# Mutating a nanobody against a DRTGG domain-containing protein

The target was a DRTGG domain-containing protein from a Spirochaetales bacterium.

Target sequence: MGVKITLQKVLETLEAESLIPDAPLERTLEYACASDLMSDVLTFSRPKSILLTGLVTPQTVRTAEVADLLAVCFVFGKEPTGETIRLAKETGIPLFRTPYSLFTASGMLYALGITSCRDSK

Starting nanobody, numbered sequentially along the chain: QVQLQESGGGLVQAGGSLRLSCAASGNISSYSFMGWYRQAPGKEREFVAGINSDGYTRYADSVKGRFTISRDNAKNTVYLQMNSLKPEDTAVYYCAVALIDRRTGELEDPYWGQGTQVTVSS

Co-folded model of the target and the binder:
């Protein structure tokens, strides 16, 4: 059973910047998925989870919409394109970015008690 | 271009079953992802169930164990079998499909159906 953590706590932990105005910091989450392959996100992510990814294209926002993700956090301090931000505002998908690598960010959330996405087993 | 039409909705008593169908008017044999979503009045649309081209399925926790998604590529149709229905399942149900371009890995904009009403009375 995973621990429910607020988006605010996630941002603080990851030293993350919010990329859209009025991010819903009070929403909670239990699950995270870390991947750059959007087909795996569609298959293995849990609804209302956070995605950690280095893929900053609009495709990531479309994936989050279809997978019903709570939020997306870009790793390595990557800056998404203006089109990615525009689409996130249109679809209501909160976007963040963290200076940490995918591995480090994943470990930080794991240490908070956040549960990983579904394994293939 | 794909057009989707949902059917099979209706009024049913709590504890009952319905089977929703989503028929496509285009070529859907290679869609990477197909899913069902629902929206109750005054609420945001939420994910219900999804199936990818390899047959892997996803379910919202609220429907897991009660609903089953399947697809029949020969009929260009996606199904949602809904058992043990509860009043909380009352919503307009939508299907959606998406392609992933195999060369680029990019997800194309999804296609959405018009929706079918499901009403579960106590």
């Amino acid at each position: 059973m995973g621990v429910k953590i607020t988006l605010q706590k996630v941002l603080e932990t990851l030293e993350a910047e919010s990329l859209i105005p009025d991010a819903p910091l009070e929403r909670t989450l239990e699950y995270a998925c870390a991947s750059d392959l959007m087909s795996d996100v569609l298959t293995f992510s849990r609804p209302k989870s956070i995605l950690l990814t280095g893929l900053v294209t609009p495709q990531t926002v479309r994936t989050a919409e279809v997978a019903d993700l709570l939020a997306v956090c870009f790793v390595f301090g990557k800056e998404p394109t203006g089109e990615t931000i525009r689409l996130a505002k249109e679809t209501g998908i909160p976007l963040f970015r963290t200076p940490y690598s995918l591995f480090t960010a994943s470990g930080m959330l794991y240490a908070l008690g956040i549960t990983s996405c579904r394994d293939s087993k | 271009q794909v057009q989707l039409q949902e059917s099979g909705g209706g009024l049913v008593q709590a504890g009952g079953s319905l089977r929703l169908s989503c028929a496509a008017s285009g070529n859907i044999s290679s869609y990477s992802f197909m899913g069902w979503y629902r929206q109750a009045p005054g609420k945001e649309r939420e994910f219900v169930a999804g199936i990818n081209s390899d047959g892997y399925t996803r379910y919202a926790d609220s429907v897991k164990g009660r609903f089953t998604i399947s697809r029949d590529n020969a009929k260009n149709t996606v199904y949602l079998q809904m058992n043990s229905l509860k009043p909380e399942d009352t919503a307009v149900y939508y299907c959606a499909v998406a392609l992933i371009d195999r060369r680029t890995g990019e997800l194309e904009d999804p296609y959405w159906g018009q929706g079918t009403q499901v009403t579960v009375s106590s």

All structures and binding effects described here were predicted by computation, and none was measured.

1. Our calculations indicated that R58H, in CDR2, disfavored complex formation with the target. The arginine had hydrogen-bonded to the backbone of target L42, S45 and A67 and to the S45 side chain, while lying against T43 and A67. Histidine probably lacked the reach to replace that network, although the variant could not be docked reliably enough to tell.

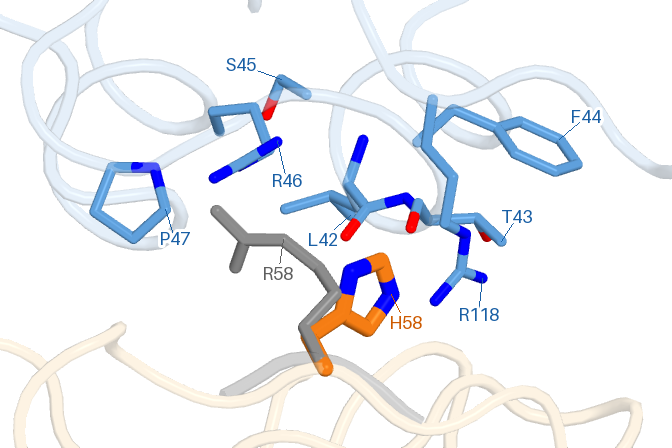
R58H laid onto the earlier design's pose, with the old side chain in gray, the new one in orange and target residues including L42, T43 and S45 in blue. Each close-up shows one of several predicted models, with close polar atoms joined by dashes; the text counts only contacts that most of the models share.

2. Following F33I, in CDR1, the target was predicted to be bound far worse than by the working design, still the starting nanobody. The phenyl ring had rested on target L42 and V66, and without it no convincing complex emerged. Isoleucine is also hydrophobic, so this patch seemed to need the size or flat face of the ring.

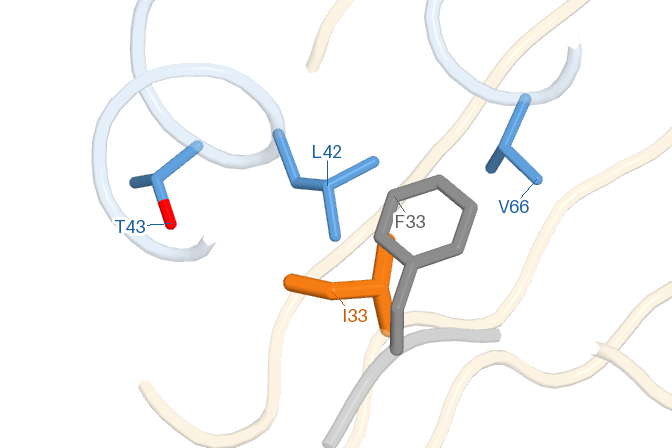
F33I beside target L42, T43 and V66.

3. Variant L107D, in CDR3, showed a large loss in computed affinity. The leucine had packed against Q59 and T63 on a target helix, whereas the aspartate variant had no dependable binding mode. Burying a carboxylate there would plausibly cost more in lost hydration than the nearby target R62 could repay.

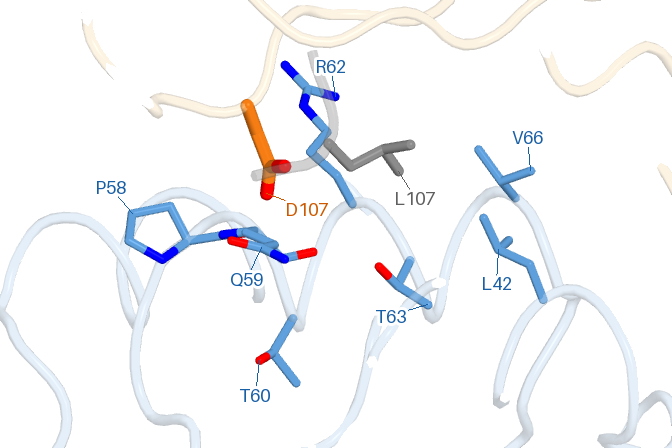
L107D laid onto the earlier design's pose, near target Q59, R62 and T63.

4. The calculations indicated that Y59S, in CDR2, worked against complex formation. The tyrosine had only grazed target P47, and the serine made no persistent contact, so the interface explained little. The ring may have supported the nanobody's own structure.

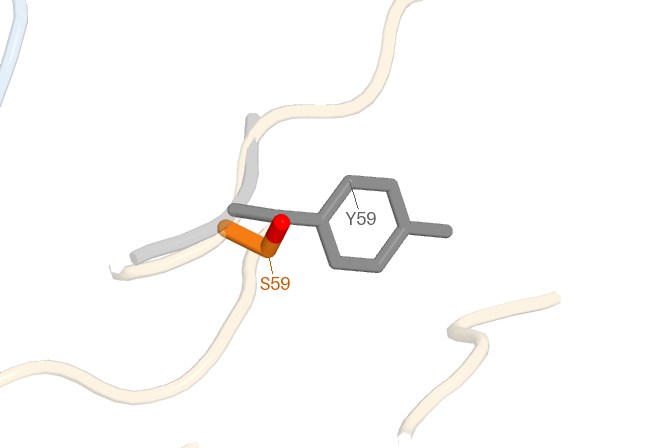
Y59S, with no target residue close enough to be drawn.

5. With R58I, the target was expected to be bound far worse than by the working design. An isoleucine side chain cannot donate the hydrogen bonds that arginine had made to the target around L42 and S45. As with histidine, the placement of the nanobody became uncertain, leaving the exact cause open.

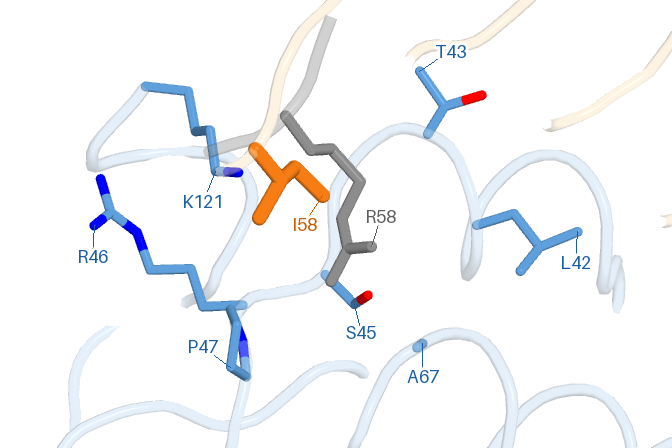
R58I near target L42, T43, S45 and A67.

6. Variant L107F gave a loss in predicted affinity. The ring kept the leucine's contact with target Q59, but leaned on L42 and R62 in place of T63. Reaching other residues brought no benefit, perhaps because phenylalanine was too bulky to let CDR3 settle against the helix.

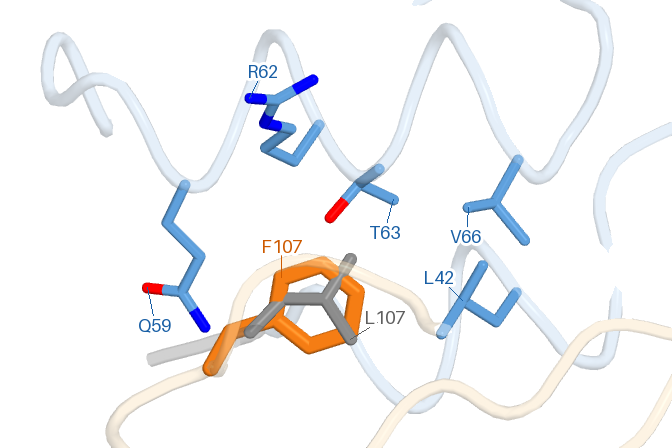
L107F among target L42, Q59, R62 and T63.

7. Our calculations indicated that E106V, in CDR3, favored complex formation, and it was carried into the working design. Glutamate and valine alike merely brushed target Q59, so no new contact at this position accounted for the gain. Removing a charge, or restricting the loop with a β-branched residue, might have helped.

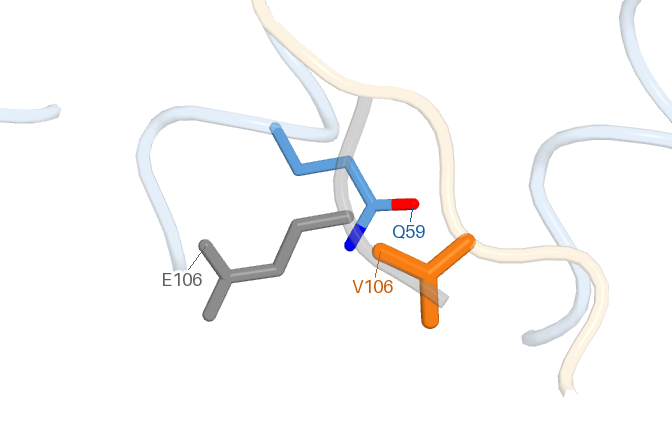
E106V next to target Q59.

8. After G105L, in CDR3, the modelled binding was weaker than that of the working design. The glycine had lain loosely along target L37, M38, S39 and Q59, while the leucine packed on L37 alone. That hydrophobic contact apparently did not make up for the close approach or backbone freedom that glycine allowed.

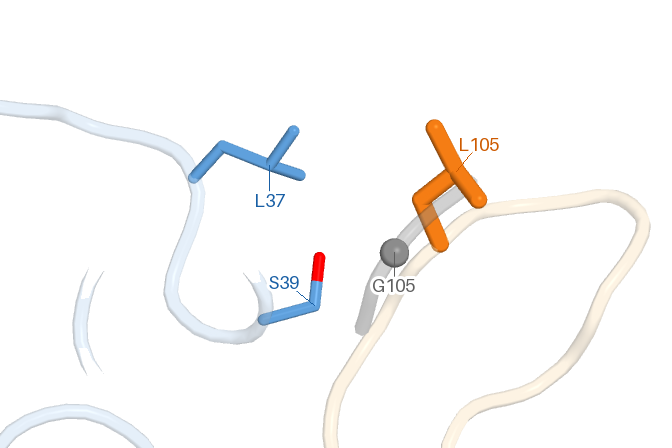
G105L beside target L37 and S39.

9. Variant L107V brought a gain in computed affinity and joined E106V in the working design. By this stage the leucine packed on target L42, Q59 and T63, with a hydrogen bond between its backbone and Q59. Valine kept that bond and the L42 contact but shifted its packing toward M38 and S39, while framework F47 lost its backbone hydrogen bond to target D68. Taken with the aspartate and phenylalanine variants, this suggested that a compact, nonpolar side chain seated the loop best.

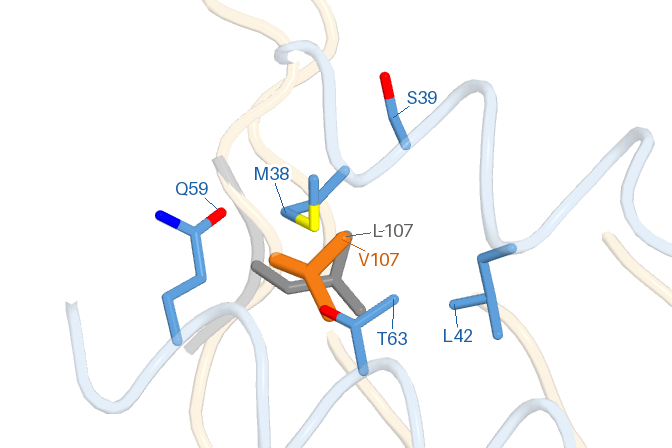
L107V among target M38, S39, L42, Q59 and T63.

10. The calculations indicated that G105K was essentially neutral toward complex formation, and it was not kept. In the working design the glycine now hydrogen-bonded to both the backbone and the side chain of target S39. Lysine gave up those bonds and lay against L37. Gains elsewhere may have compensated: binder F47 recovered its bond to target D68, I100 packed on S39, and V107 packed on Q59.

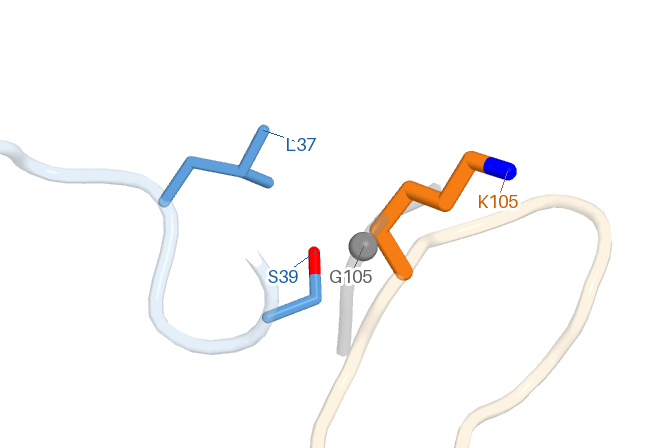
G105K beside target L37 and S39.

11. Following P110T, in CDR3, the target was predicted to be bound better than by the working design, so this mutation was added to E106V and L107V. Threonine packed on target R62 and V66 just as proline had, and the differences lay elsewhere. Binder E44 gained a salt bridge to target K48, F47 regained its backbone bond to D68, and I100 packed on S39. Meanwhile binder V107 drew away from target S39 and L42, and D109 stopped packing on R62. Releasing the proline's backbone constraint may have let the whole interface readjust.

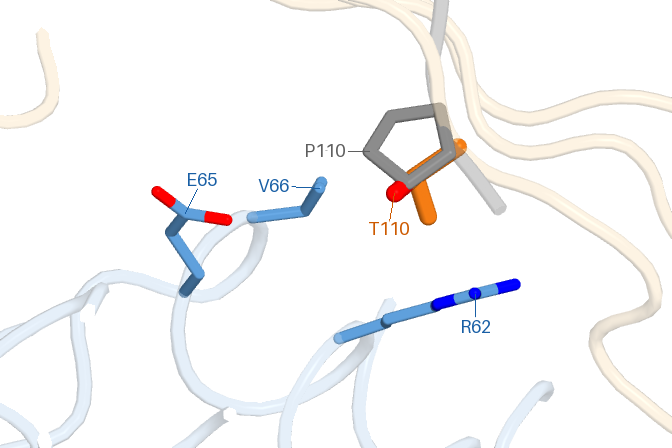
P110T against target R62, E65 and V66.

12. Variant I100T, in CDR3, showed little change in predicted affinity and was set aside. Isoleucine had touched target S39 and L42, and the smaller, more polar threonine retained only S39. The contact with L42 from this position therefore seemed dispensable.

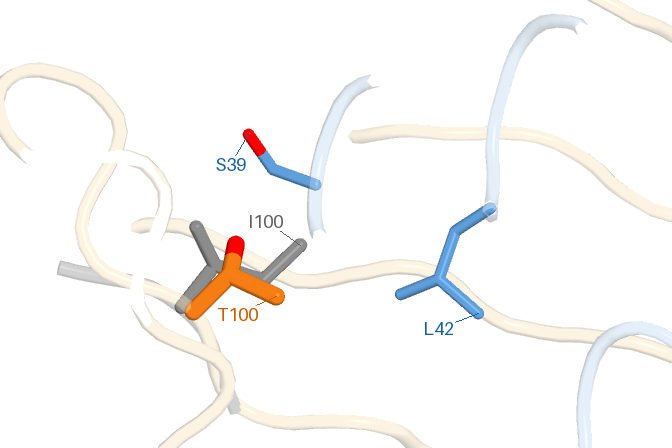
I100T near target S39 and L42.

13. Our calculations indicated that R58T neither favored nor disfavored complex formation appreciably, and the arginine stayed. Its hydrogen bonds to target L42 and S45 gave way to threonine packing on R118, and binder I100 lost touch with target L42. The arginine network was thus not essential here. Threonine may have fitted where histidine and isoleucine did not, or the altered CDR3 may have made position 58 less critical. Because the backgrounds differed, these explanations could not be separated.

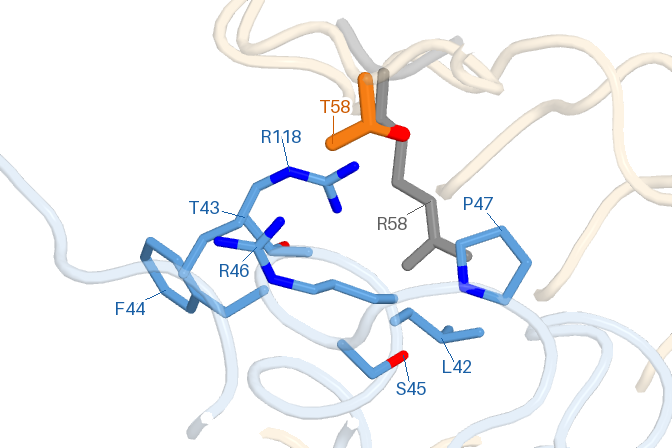
R58T near target L42, S45 and R118.

14. With F33I, now made alongside the CDR3 mutations, the target was again expected to be bound far worse than by the working design. Removing the ring from target L42 and V66 once more left no trustworthy complex. The changes in CDR3 had evidently not relieved the dependence on this phenylalanine.

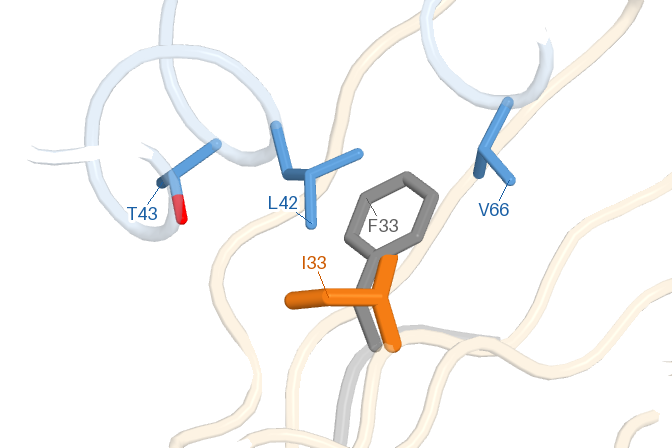
F33I in the working design, beside target L42, T43 and V66.

15. Variant Y56M, in CDR2, left the computed affinity about the same and was not adopted. Methionine covered target T43 and F44 as tyrosine had, although binder I100 lost its contact with target L42. This site appeared to need a sizeable packing surface rather than the aromatic ring or its hydroxyl.

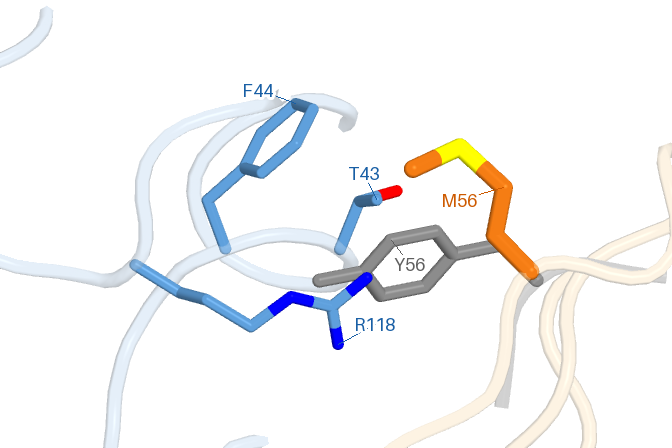
Y56M against target T43 and F44.

16. The calculations indicated that G105A disfavored complex formation. Alanine packed on target L37 and preserved the glycine's bond to the S39 backbone, but lost the one to the serine side chain. Even a methyl group may have disturbed the turn. Neither size nor the lost bond was a complete explanation, since lysine had been tolerated in an earlier background without bonding to S39 at all.

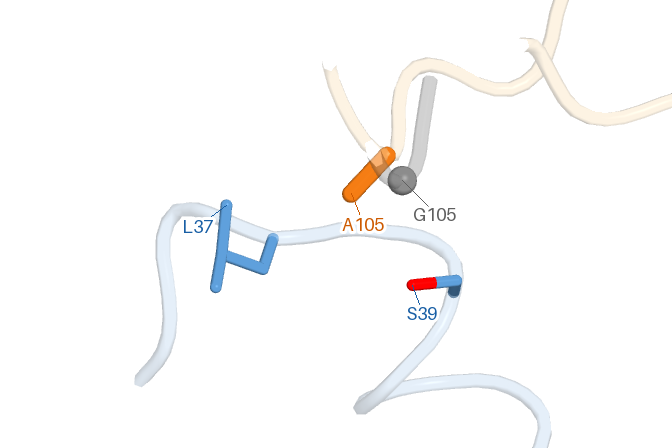
G105A beside target L37 and S39.

17. After A98M, in CDR3, the predicted binding was far weaker than that of the working design. Alanine had scarcely reached target L42, whereas methionine pressed on L42, R62 and V66. Binder T110 lost its packing on those same R62 and V66 residues, and G105 lost its bond to the target S39 side chain, though R58 gained packing on T43. The longer side chain probably competed for occupied space and pushed CDR3 out of position.

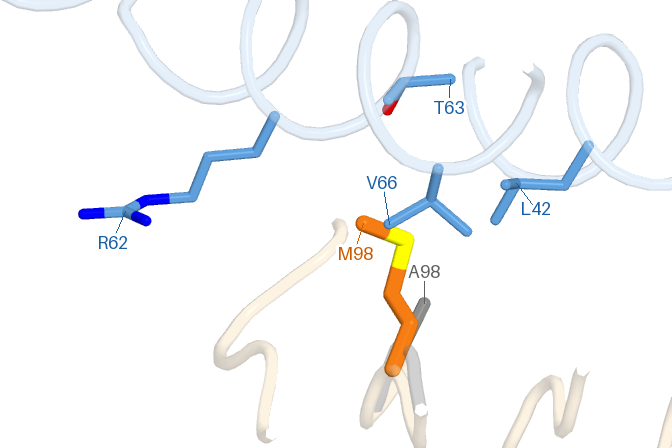
A98M among target L42, R62, T63 and V66.

18. Variant T104W, in CDR3, gave a loss in modelled affinity. Both residues made only glancing contact with target L37, so the large indole found no useful surface. The contacts did not reveal the reason for the loss.

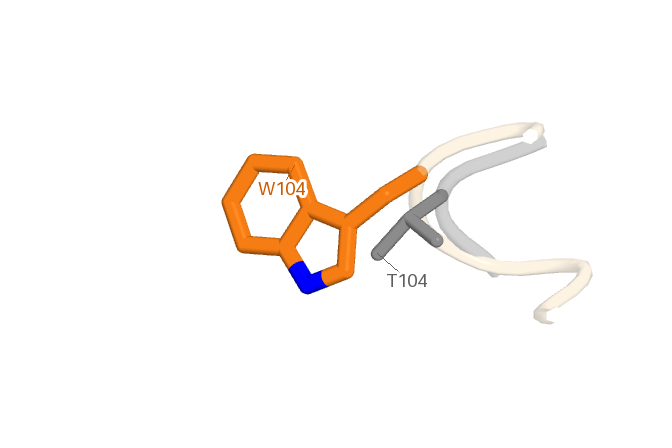
T104W, with no target residue close enough to be drawn.

The best design carried E106V, L107V and P110T. It was predicted to bind far better than the starting nanobody, and its interface was modelled with confidence.

Final sequence: QVQLQESGGGLVQAGGSLRLSCAASGNISSYSFMGWYRQAPGKEREFVAGINSDGYTRYADSVKGRFTISRDNAKNTVYLQMNSLKPEDTAVYYCAVALIDRRTGVVEDTYWGQGTQVTVSS

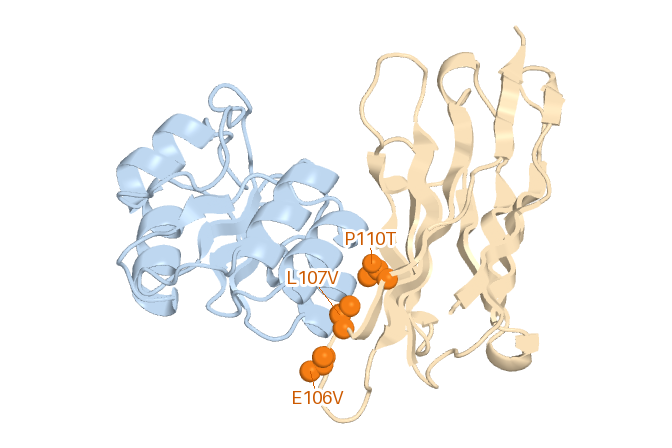
The final complex, with the target in pale blue, the nanobody in pale orange and the side chains that differ from the start as orange spheres.

For this target, the predictions favored covering the hydrophobic patch at L42 and V66, with phenylalanine rather than isoleucine at binder position 33. Framework residues completed that face in the model, although none was mutated. Binder Y37 and W112 packed on target V66, F47 met P47 and D68, E44 paired with R27 and K48, and R45 paired with E65. In CDR2, N52 hydrogen-bonded to target T43, and either tyrosine or methionine at 56 covered T43 and F44. Tyrosine was preferred to serine at 59. Arginine at 58 bonded to target L42 and S45, and threonine was a comparable alternative in the final background.

In CDR3, the calculations favored fit over bulk: alanine at 98, valines at 106 and 107, and threonine at 110 against target R62 and V66. Glycine at 105 allowed backbone bonding to target S39, and position 100 accepted isoleucine or threonine. The predictions argued most strongly against isoleucine at 33 or 58, aspartate at 107 and methionine at 98. They also disfavored histidine at 58, aromatic bulk at 104 or 107, and alanine or leucine at 105.